The starting design is a 70-residue minibinder of three helices, and it lays its second helix against the ribonuclease VapC.

Target sequence: MFIIETDVIYAVMKREDPLKSRARLILRKARKLYCSSATLVEVLSVLKALGEFESIAPKIGVLGNLPNIGFLPVTPEIADKAARIHLKKQLTFFDSFYAATALALDATLVSSDTAFEGVPGLKYMPISEYVSEVLGESIT

Starting binder: MTEEEEKEIKEKLQKVLDAIDELKKSGNMSEEEVEELKIDFLMKLLDMTDPKEIIKYMSEYLAVLNKILQ

Predicted complex (target, then binder):
């Protein structure tokens, strides 16, 4: 079970982003991915801060219709675990939710952020490794 | 984007997805082929920003699907 986080979702929604080609490849080729619903909140929050909310908000519905991506709820149990990770200064606020979700499900978190390597018991995979080893695709 | 454009985008999106599902029911495509077609369609929408362009694309796409389903 693989969980993607905000850097993949954000990259696919931006006009330009260094990760955009990999994010597109991941979303096209992965058989099944999961994403925390907290990612949608983070993306919308960032877009609101940039003044881009109105033009991009309809695209959330497009993401929700992708047949190969499941969106996972933030339960009270996951939120409690995320709060503890964040209080221990192991991860930033939103990243703590992604780690807590992956830990609760014994899932592998796919991310470009190496900060996840330091979280005890968390299965972490870099995006480049996911693309090459799981998808069997070239990285450019 | 206007409130009318937002409503039209949501309605046409659902119509396109339903028409793609009809390709499976009519025997034109397998379930896997339907999923791939949905992904291709949705990924192209994610690259668009102009509501008028999005509506035009979906309208043209739906017209092609309806011809196939005749």
């Amino acid at each position: 079970m693989f969980i993607i986080e905000t850097d993949v979702i954000y990259a696919v929604m931006k006009r330009e982003d260094p990760l955009k080609s990999r994010a597109r490849l991941i979303l096209r080729k992965a058989r099944k991915l999961y994403c925390s619903s907290a990612t949608l909140v983070e993306v919308l929050s960032v877009l609101k801060a940039l003044g881009e909310f109105e033009s991009i908000a309809p695209k959330i519905g497009v993401l929700g219709n992708l047949p190969n991506i499941g969106f996972l709820p933030v339960t009270p149990e996951i939120a409690d675990k995320a709060a503890r990770i964040h209080l221990k200064k192991q991860l930033t606020f939103f990243d703590s939710f992604y780690a807590a979700t992956a830990l609760a499900l014994d899932a592998t978190l796919v991310s470009s952020d190496t900060a996840f390597e330091g979280v005890p018991g968390l299965k972490y995979m870099p995006i480049s490794e996911y693309v090459s080893e799981v998808l069997g695709e070239s990285i450019t | 984007m206007t409130e009318e454009e937002e409503k039209e985008i949501k309605e046409k999106l659902q119509k396109v997805l339903d028409a793609i599902d009809e390709l499976k029911k009519s025997g034109n495509m397998s379930e896997e082929e339907v999923e791939e077609l949905k992904i291709d369609f949705l990924m192209k929408l994610l690259d668009m920003t102009d509501p008028k362009e999005i509506i035009k694309y979906m309208s043209e796409y739906l017209a092609v699907l309806n011809k196939i389903l005749q």

Binder L42, L45 and L46 gather around target V62, on a nonpolar patch that includes L63 and L66. Nearby, binder I39 rests against target P67, and binder M43 against target L27. Salt bridges border these contacts, joining binder D40 to target R28 and binder D47 to target K20 and R24. All structures and binding effects described here come from computation rather than measurement. Each trial alters the parent sequence, meaning the best design so far.

Trial 1 makes the swaps L42W+L45K, and predicted affinity is lower. In the second helix, the bulky W42 keeps target V62 and N65 but loses L66, while the charged K45 only grazes V62. Both swaps may disturb the fit that the leucines had, and their effects cannot be separated. The starting design remains the parent sequence.

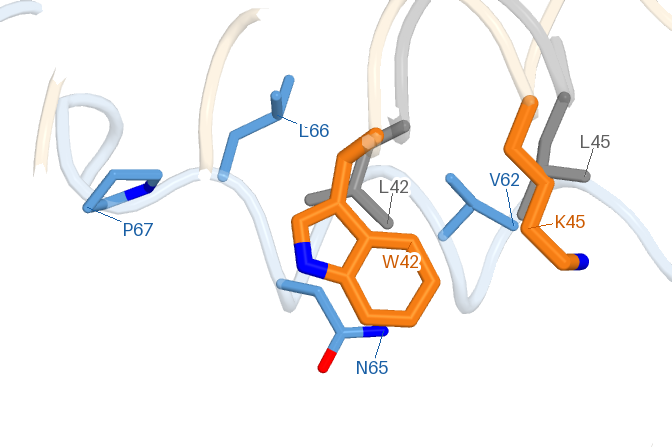
L42W+L45K beside target V62, N65 and L66, with old side chains in gray, new ones in orange and target residues in blue. The close-ups each come from a single predicted structure, whose polar contacts are dashed; the description keeps to bonds found in a majority of the models.

Trial 2 introduces L13R+E35M, which is expected to enhance affinity. In the first helix, L13 scarcely reached the target, whereas R13 lies along target V62 and hydrogen bonds to N65. Arginine suits such a mixed surface, having a long carbon stem and a polar tip. M35 meets target P67 as the glutamate did, perhaps as a better match for the nonpolar ring. Both swaps are carried forward.

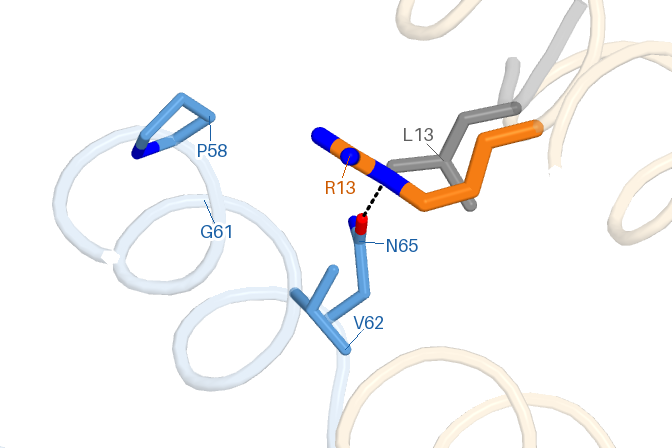
L13R near target G61, V62 and N65.

Trial 3 tests L42I+M43F+D47M, and predicted affinity is far lower. I42 keeps the leucine's partners, but F43 leaves target R24 for a nonpolar group that includes V12, M13 and L63. M47 touches target M13 and cannot replace the salt bridges to K20 and R24. The whole binder shifts, and its L45 loses target V62, so the new contacts apparently fail to repay the old arrangement. The parent sequence stands.

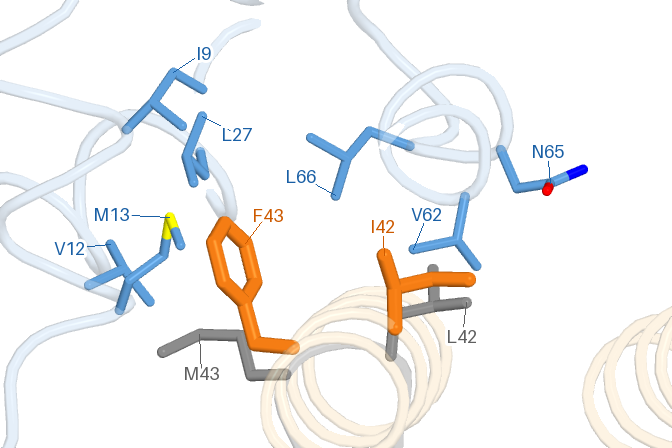
M43F+L42I among target V12, M13, L27, V62 and L66, with the old binder laid onto the new pose.

In trial 4, R13N+D40Q+L42F is expected to reduce affinity. The shorter N13 gives up target V62 and the hydrogen bond to N65, and the neutral Q40 lets go of target R28. F42 retains the leucine's partners, although binder L17 loses target N65. Lost reach at position 13 and added bulk at 42 are plausible causes, but neither is isolated. The swaps are dropped.

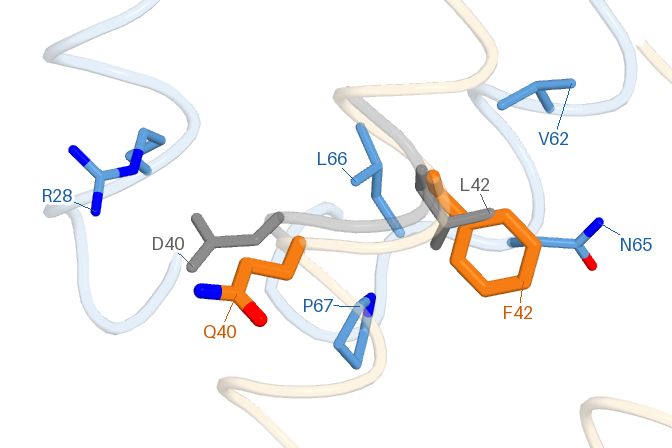
L42F+D40Q with target R28, V62, N65 and L66.

Trial 5 combines L17Y+D47N+M48F, for a much lower predicted affinity. The binder cannot be placed reliably, so its new contacts are unknown. In the parent sequence, which is retained, L17 touches target N65 and the backbone of M48 bonds to target K59. D47 pairs with target K20 and R24, and removing its charge may be part of the cost.

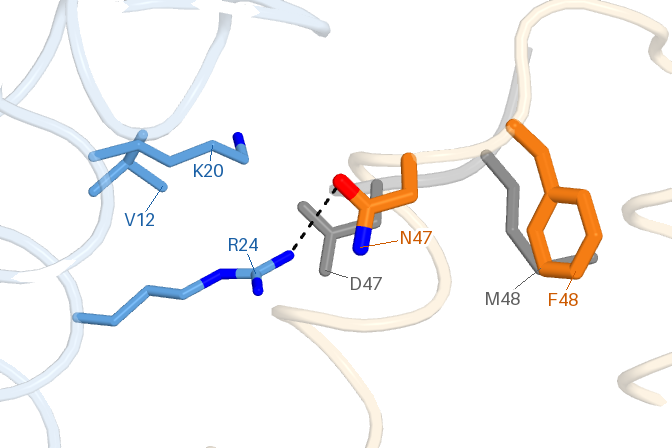
D47N+M48F near target V12, K20 and R24.

With L17Y+L42A in trial 6, predicted affinity is lower. Y17 stays against target N65 and adds a hydrogen bond to its backbone. The small A42, however, reaches only target L66, leaving V62 and N65. A new hydrogen bond seemingly does not offset thinner packing at the center, and the parent sequence is kept.

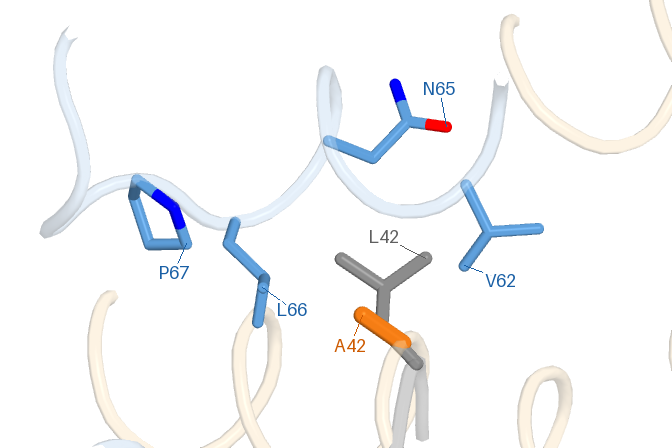
L42A facing target V62, N65 and L66.

Trial 7 brings E6L+T49D+L65V, and predicted affinity is higher. In the loop after the second helix, T49 only brushed target K59, but D49 forms salt bridges with both K59 and R15. An acid between basic side chains is the likeliest source of the gain, though it is not tested alone. L6 comes lightly against target P58, binder V65 in the third helix has no lasting contact, and binder E32 gains a bridge to target R31. All three swaps enter the parent sequence.

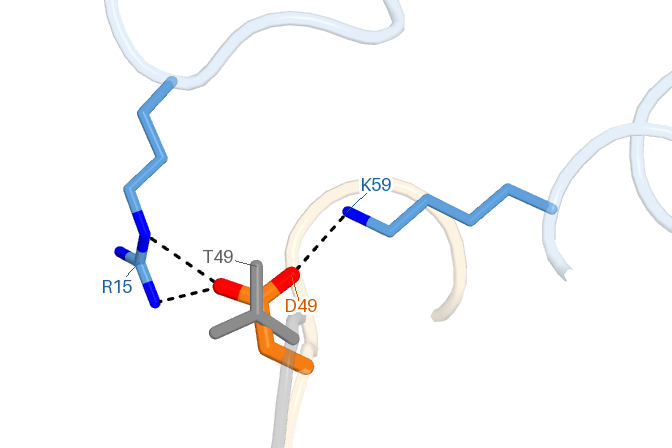
T49D with target R15 and K59.

Trial 8, L6I+R13K+L46Q, is expected to reduce affinity sharply. No dependable binding arrangement emerges, leaving only the old contacts to reason from. L46 sits against target V62 and L63, where a polar amide would probably be a poor substitute. K13 may also fail to reproduce the arginine's hold on target N65, while L6 had little contact to lose. The variant is discarded.

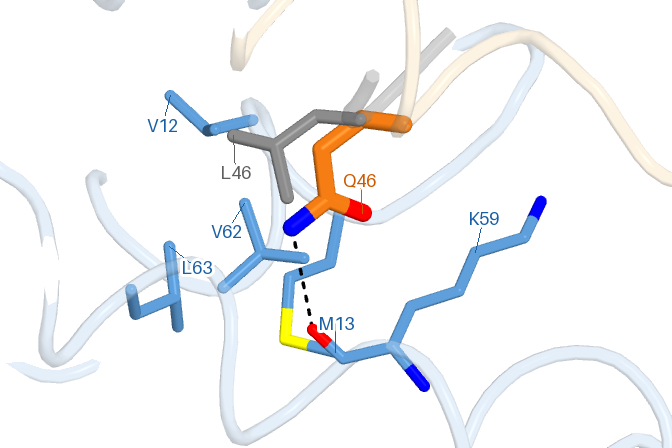
L46Q near target K59, V62 and L63.

For R13Y+I39L+L46V in trial 9, predicted affinity is far lower, and the binder's position is again uncertain. The swaps replace the arginine that bonds to target N65 and reshape the side chains facing target P67 and L63. Valine is shorter than leucine and less favorable in a helix, so nonpolar character alone may not suffice at position 46. The other swaps could equally be responsible, and none is kept.

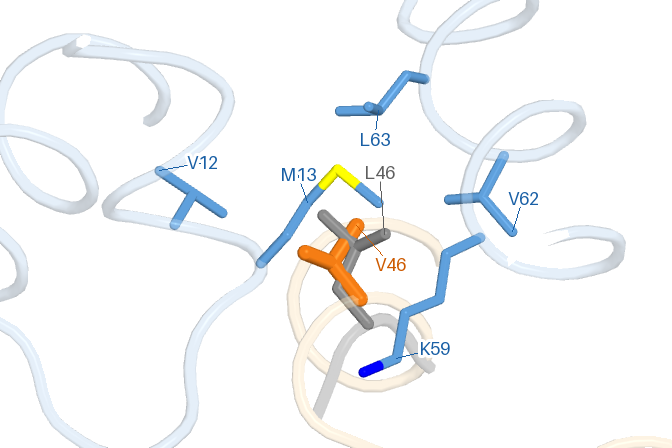
L46V beside target K59, V62 and L63.

Trial 10 applies L17M+L42E+D47P, and predicted affinity falls steeply. The modelled complex is too uncertain to read, but chemistry suggests reasons. E42 puts a charge where leucine met target V62 and L66, and P47 removes an acid while placing a helix breaker in the main binding helix. M17, replacing a leucine beside target N65, looks milder. The parent sequence is unchanged.

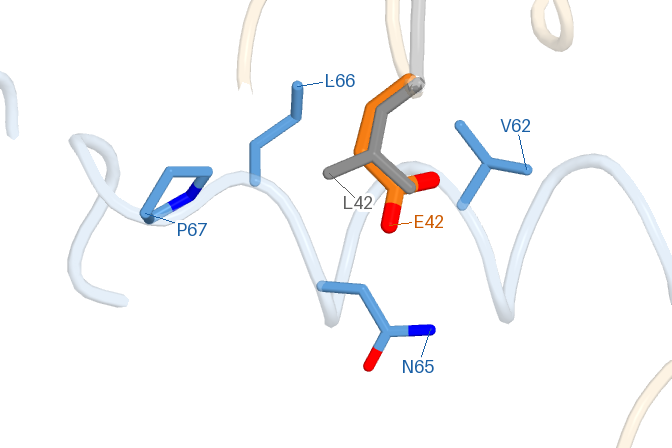
L42E with target V62, N65 and L66.

Trial 11 makes I9E+Q14M+S59D, a combination expected to enhance affinity. In the first helix, E9 now skims target V62, and M14 touches target N65 as faintly as the glutamine did. Binder D59 in the third helix has no stable target partner. These contacts do not explain the gain, although binder R13 acquires a hydrogen bond to the backbone of target G61, which hints at an indirect effect. The three swaps are carried forward.

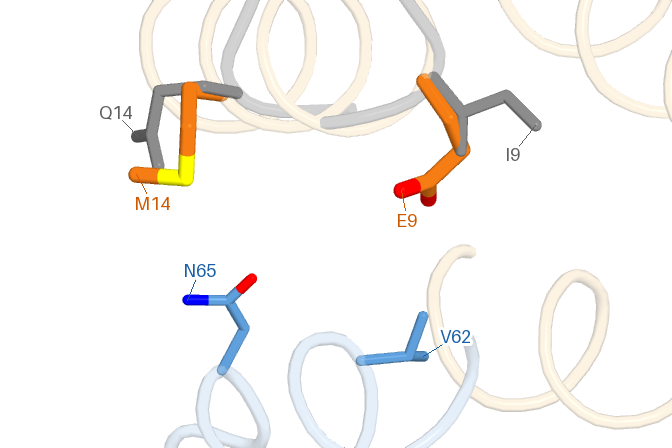
Q14M+I9E near target V62 and N65.

In trial 12, M43G+L45I+D49Q lowers predicted affinity. Glycine removes the side chain that lay across target R24, L27 and R28, and it tends to loosen a helix. Q49 retains only faint contact with target R15 and K59 in place of the salt bridges, while I45 still meets target V62. The losses at 43 and 49 are the more likely causes, and the swaps are set aside.

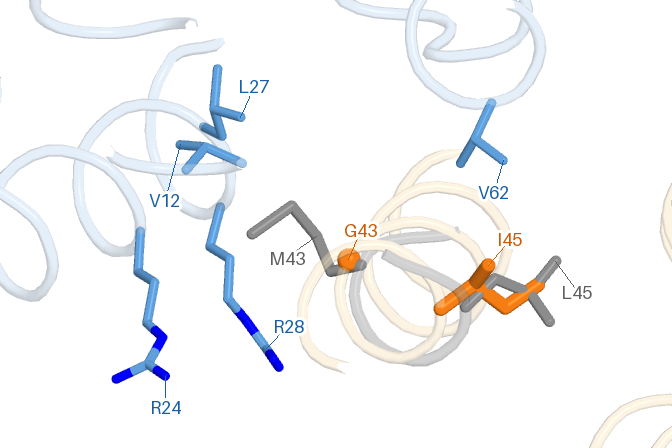
M43G+L45I with target R24, L27, R28 and V62.

Trial 13 tests D40N+L42F+M48Y, and predicted affinity is much lower. N40 exchanges the salt bridge with target R28 for a hydrogen bond. F42 adds target P67 to the leucine's partners, and Y48 gains a backbone hydrogen bond to target K59, while binder L46 stops packing against that lysine. These modest changes do not account for so large a drop, a reminder that added contacts need not mean a better design. The parent sequence stays.

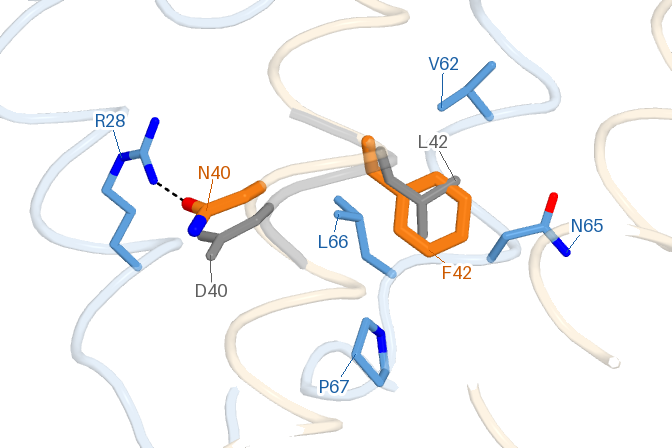
L42F+D40N beside target R28, V62, L66 and P67.

Trial 14, R13N+D40W+M48Y, is expected to reduce affinity greatly. N13 loses the hydrogen bonds to target G61 and N65 and hardly reaches V62. W40 only grazes target R28, its salt bridge gone, and Y48 again bonds through its backbone to target K59. As in trial 4, asparagine seems too short for position 13, though the other swaps may share the cost. None is retained.

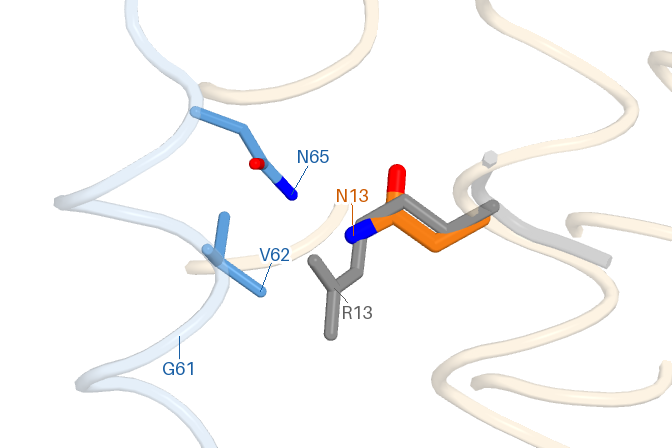
R13N near target G61, V62 and N65.

With E9M+V16T+D40E in trial 15, predicted affinity is about the same. M9 loses a faint contact with target V62, and position 16 has no steady contact before or after. E40 keeps the negative charge but loses the bridge to target R28, and binder R13 loses its bond to target G61. Neither interaction therefore appears essential, which cautions against blaming earlier drops on position 40 alone. The parent sequence is not replaced.

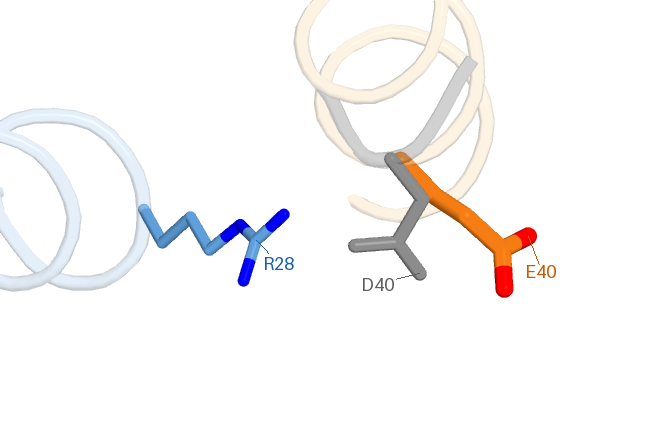
D40E beside target R28.

Trial 16 introduces L6E+M14Q+D40E, and predicted affinity is lower. The bridge to target R28 and the bond to target G61 disappear again, but trial 15 tolerated that. The difference is that E6 abandons target P58, where leucine had settled, and binder M1 loses it too. This suggests that a nonpolar residue is useful at position 6, although Q14, still faintly touching target N65, may also matter. The swaps are dropped.

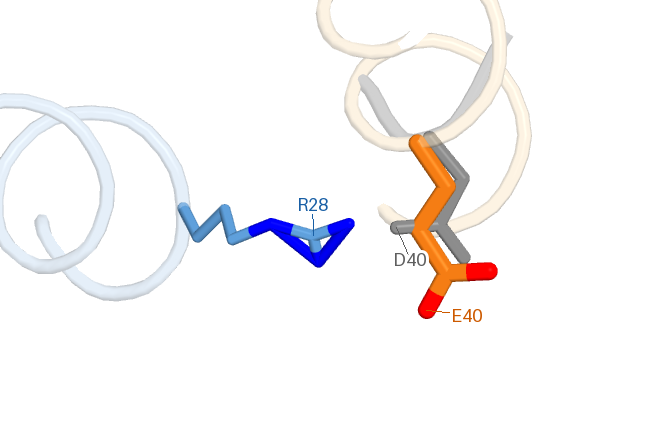
D40E with target R28.

Trial 17 combines M35A+D40N+D49K, which is expected to reduce affinity. A35 keeps little of the methionine's contact with target P67, and N40 only brushes target R28. K49 loses the bridges to target R15 and K59 and sets its own positive charge close to R15. Repulsion there probably contributes, and the parent sequence is kept.

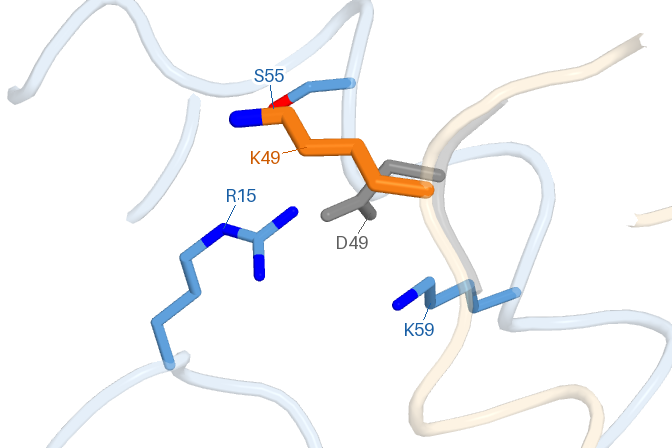
D49K near target R15, S55 and K59.

The best design overall is the one from trial 11, which differs from the start by E6L+I9E+L13R+Q14M+E35M+T49D+S59D+L65V. Its predicted affinity is far higher than that of the starting design, and its interface is modelled with confidence.

Final binder: MTEEELKEEKEKRMKVLDAIDELKKSGNMSEEEVMELKIDFLMKLLDMDDPKEIIKYMDEYLAVVNKILQ

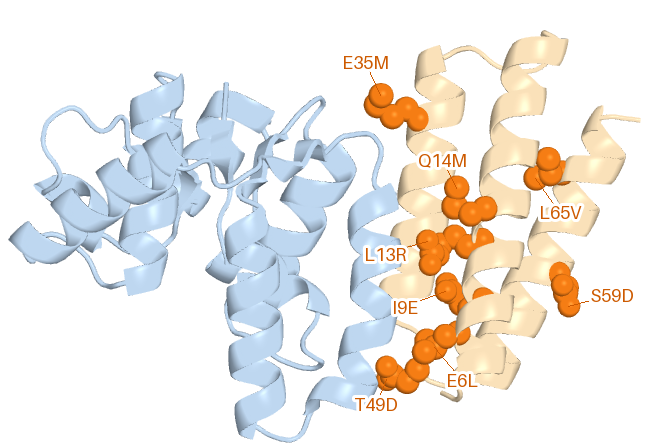
The final complex, with the target in pale blue, the binder in pale orange and the side chains that differ from the start as orange spheres.

Against this target, the predictions favor a helix with a closely fitted nonpolar face. Leucines at binder positions 42, 45 and 46 cover the patch of target V62, L63 and L66, binder M43 lies against target L27, and binder M35 and I39 meet target P67. From the first helix, they favor a leucine at 6 beside target P58 and an arginine at 13, long enough to lie along target V62 and hydrogen bond to N65. Acids suit the basic rim, with binder D49 facing target R15 and K59, D47 facing target R24, and E32 facing target R31. The bridge from binder D40 to target R28 appears more dispensable.

Because the swaps come in groups, these preferences are inferences. The predictions nonetheless weigh against aromatic, very small or charged residues at binder position 42, a shorter or polar residue at 46, glycine or phenylalanine at 43, replacing the arginine at 13, and removing or reversing the negative charge at 47 or 49.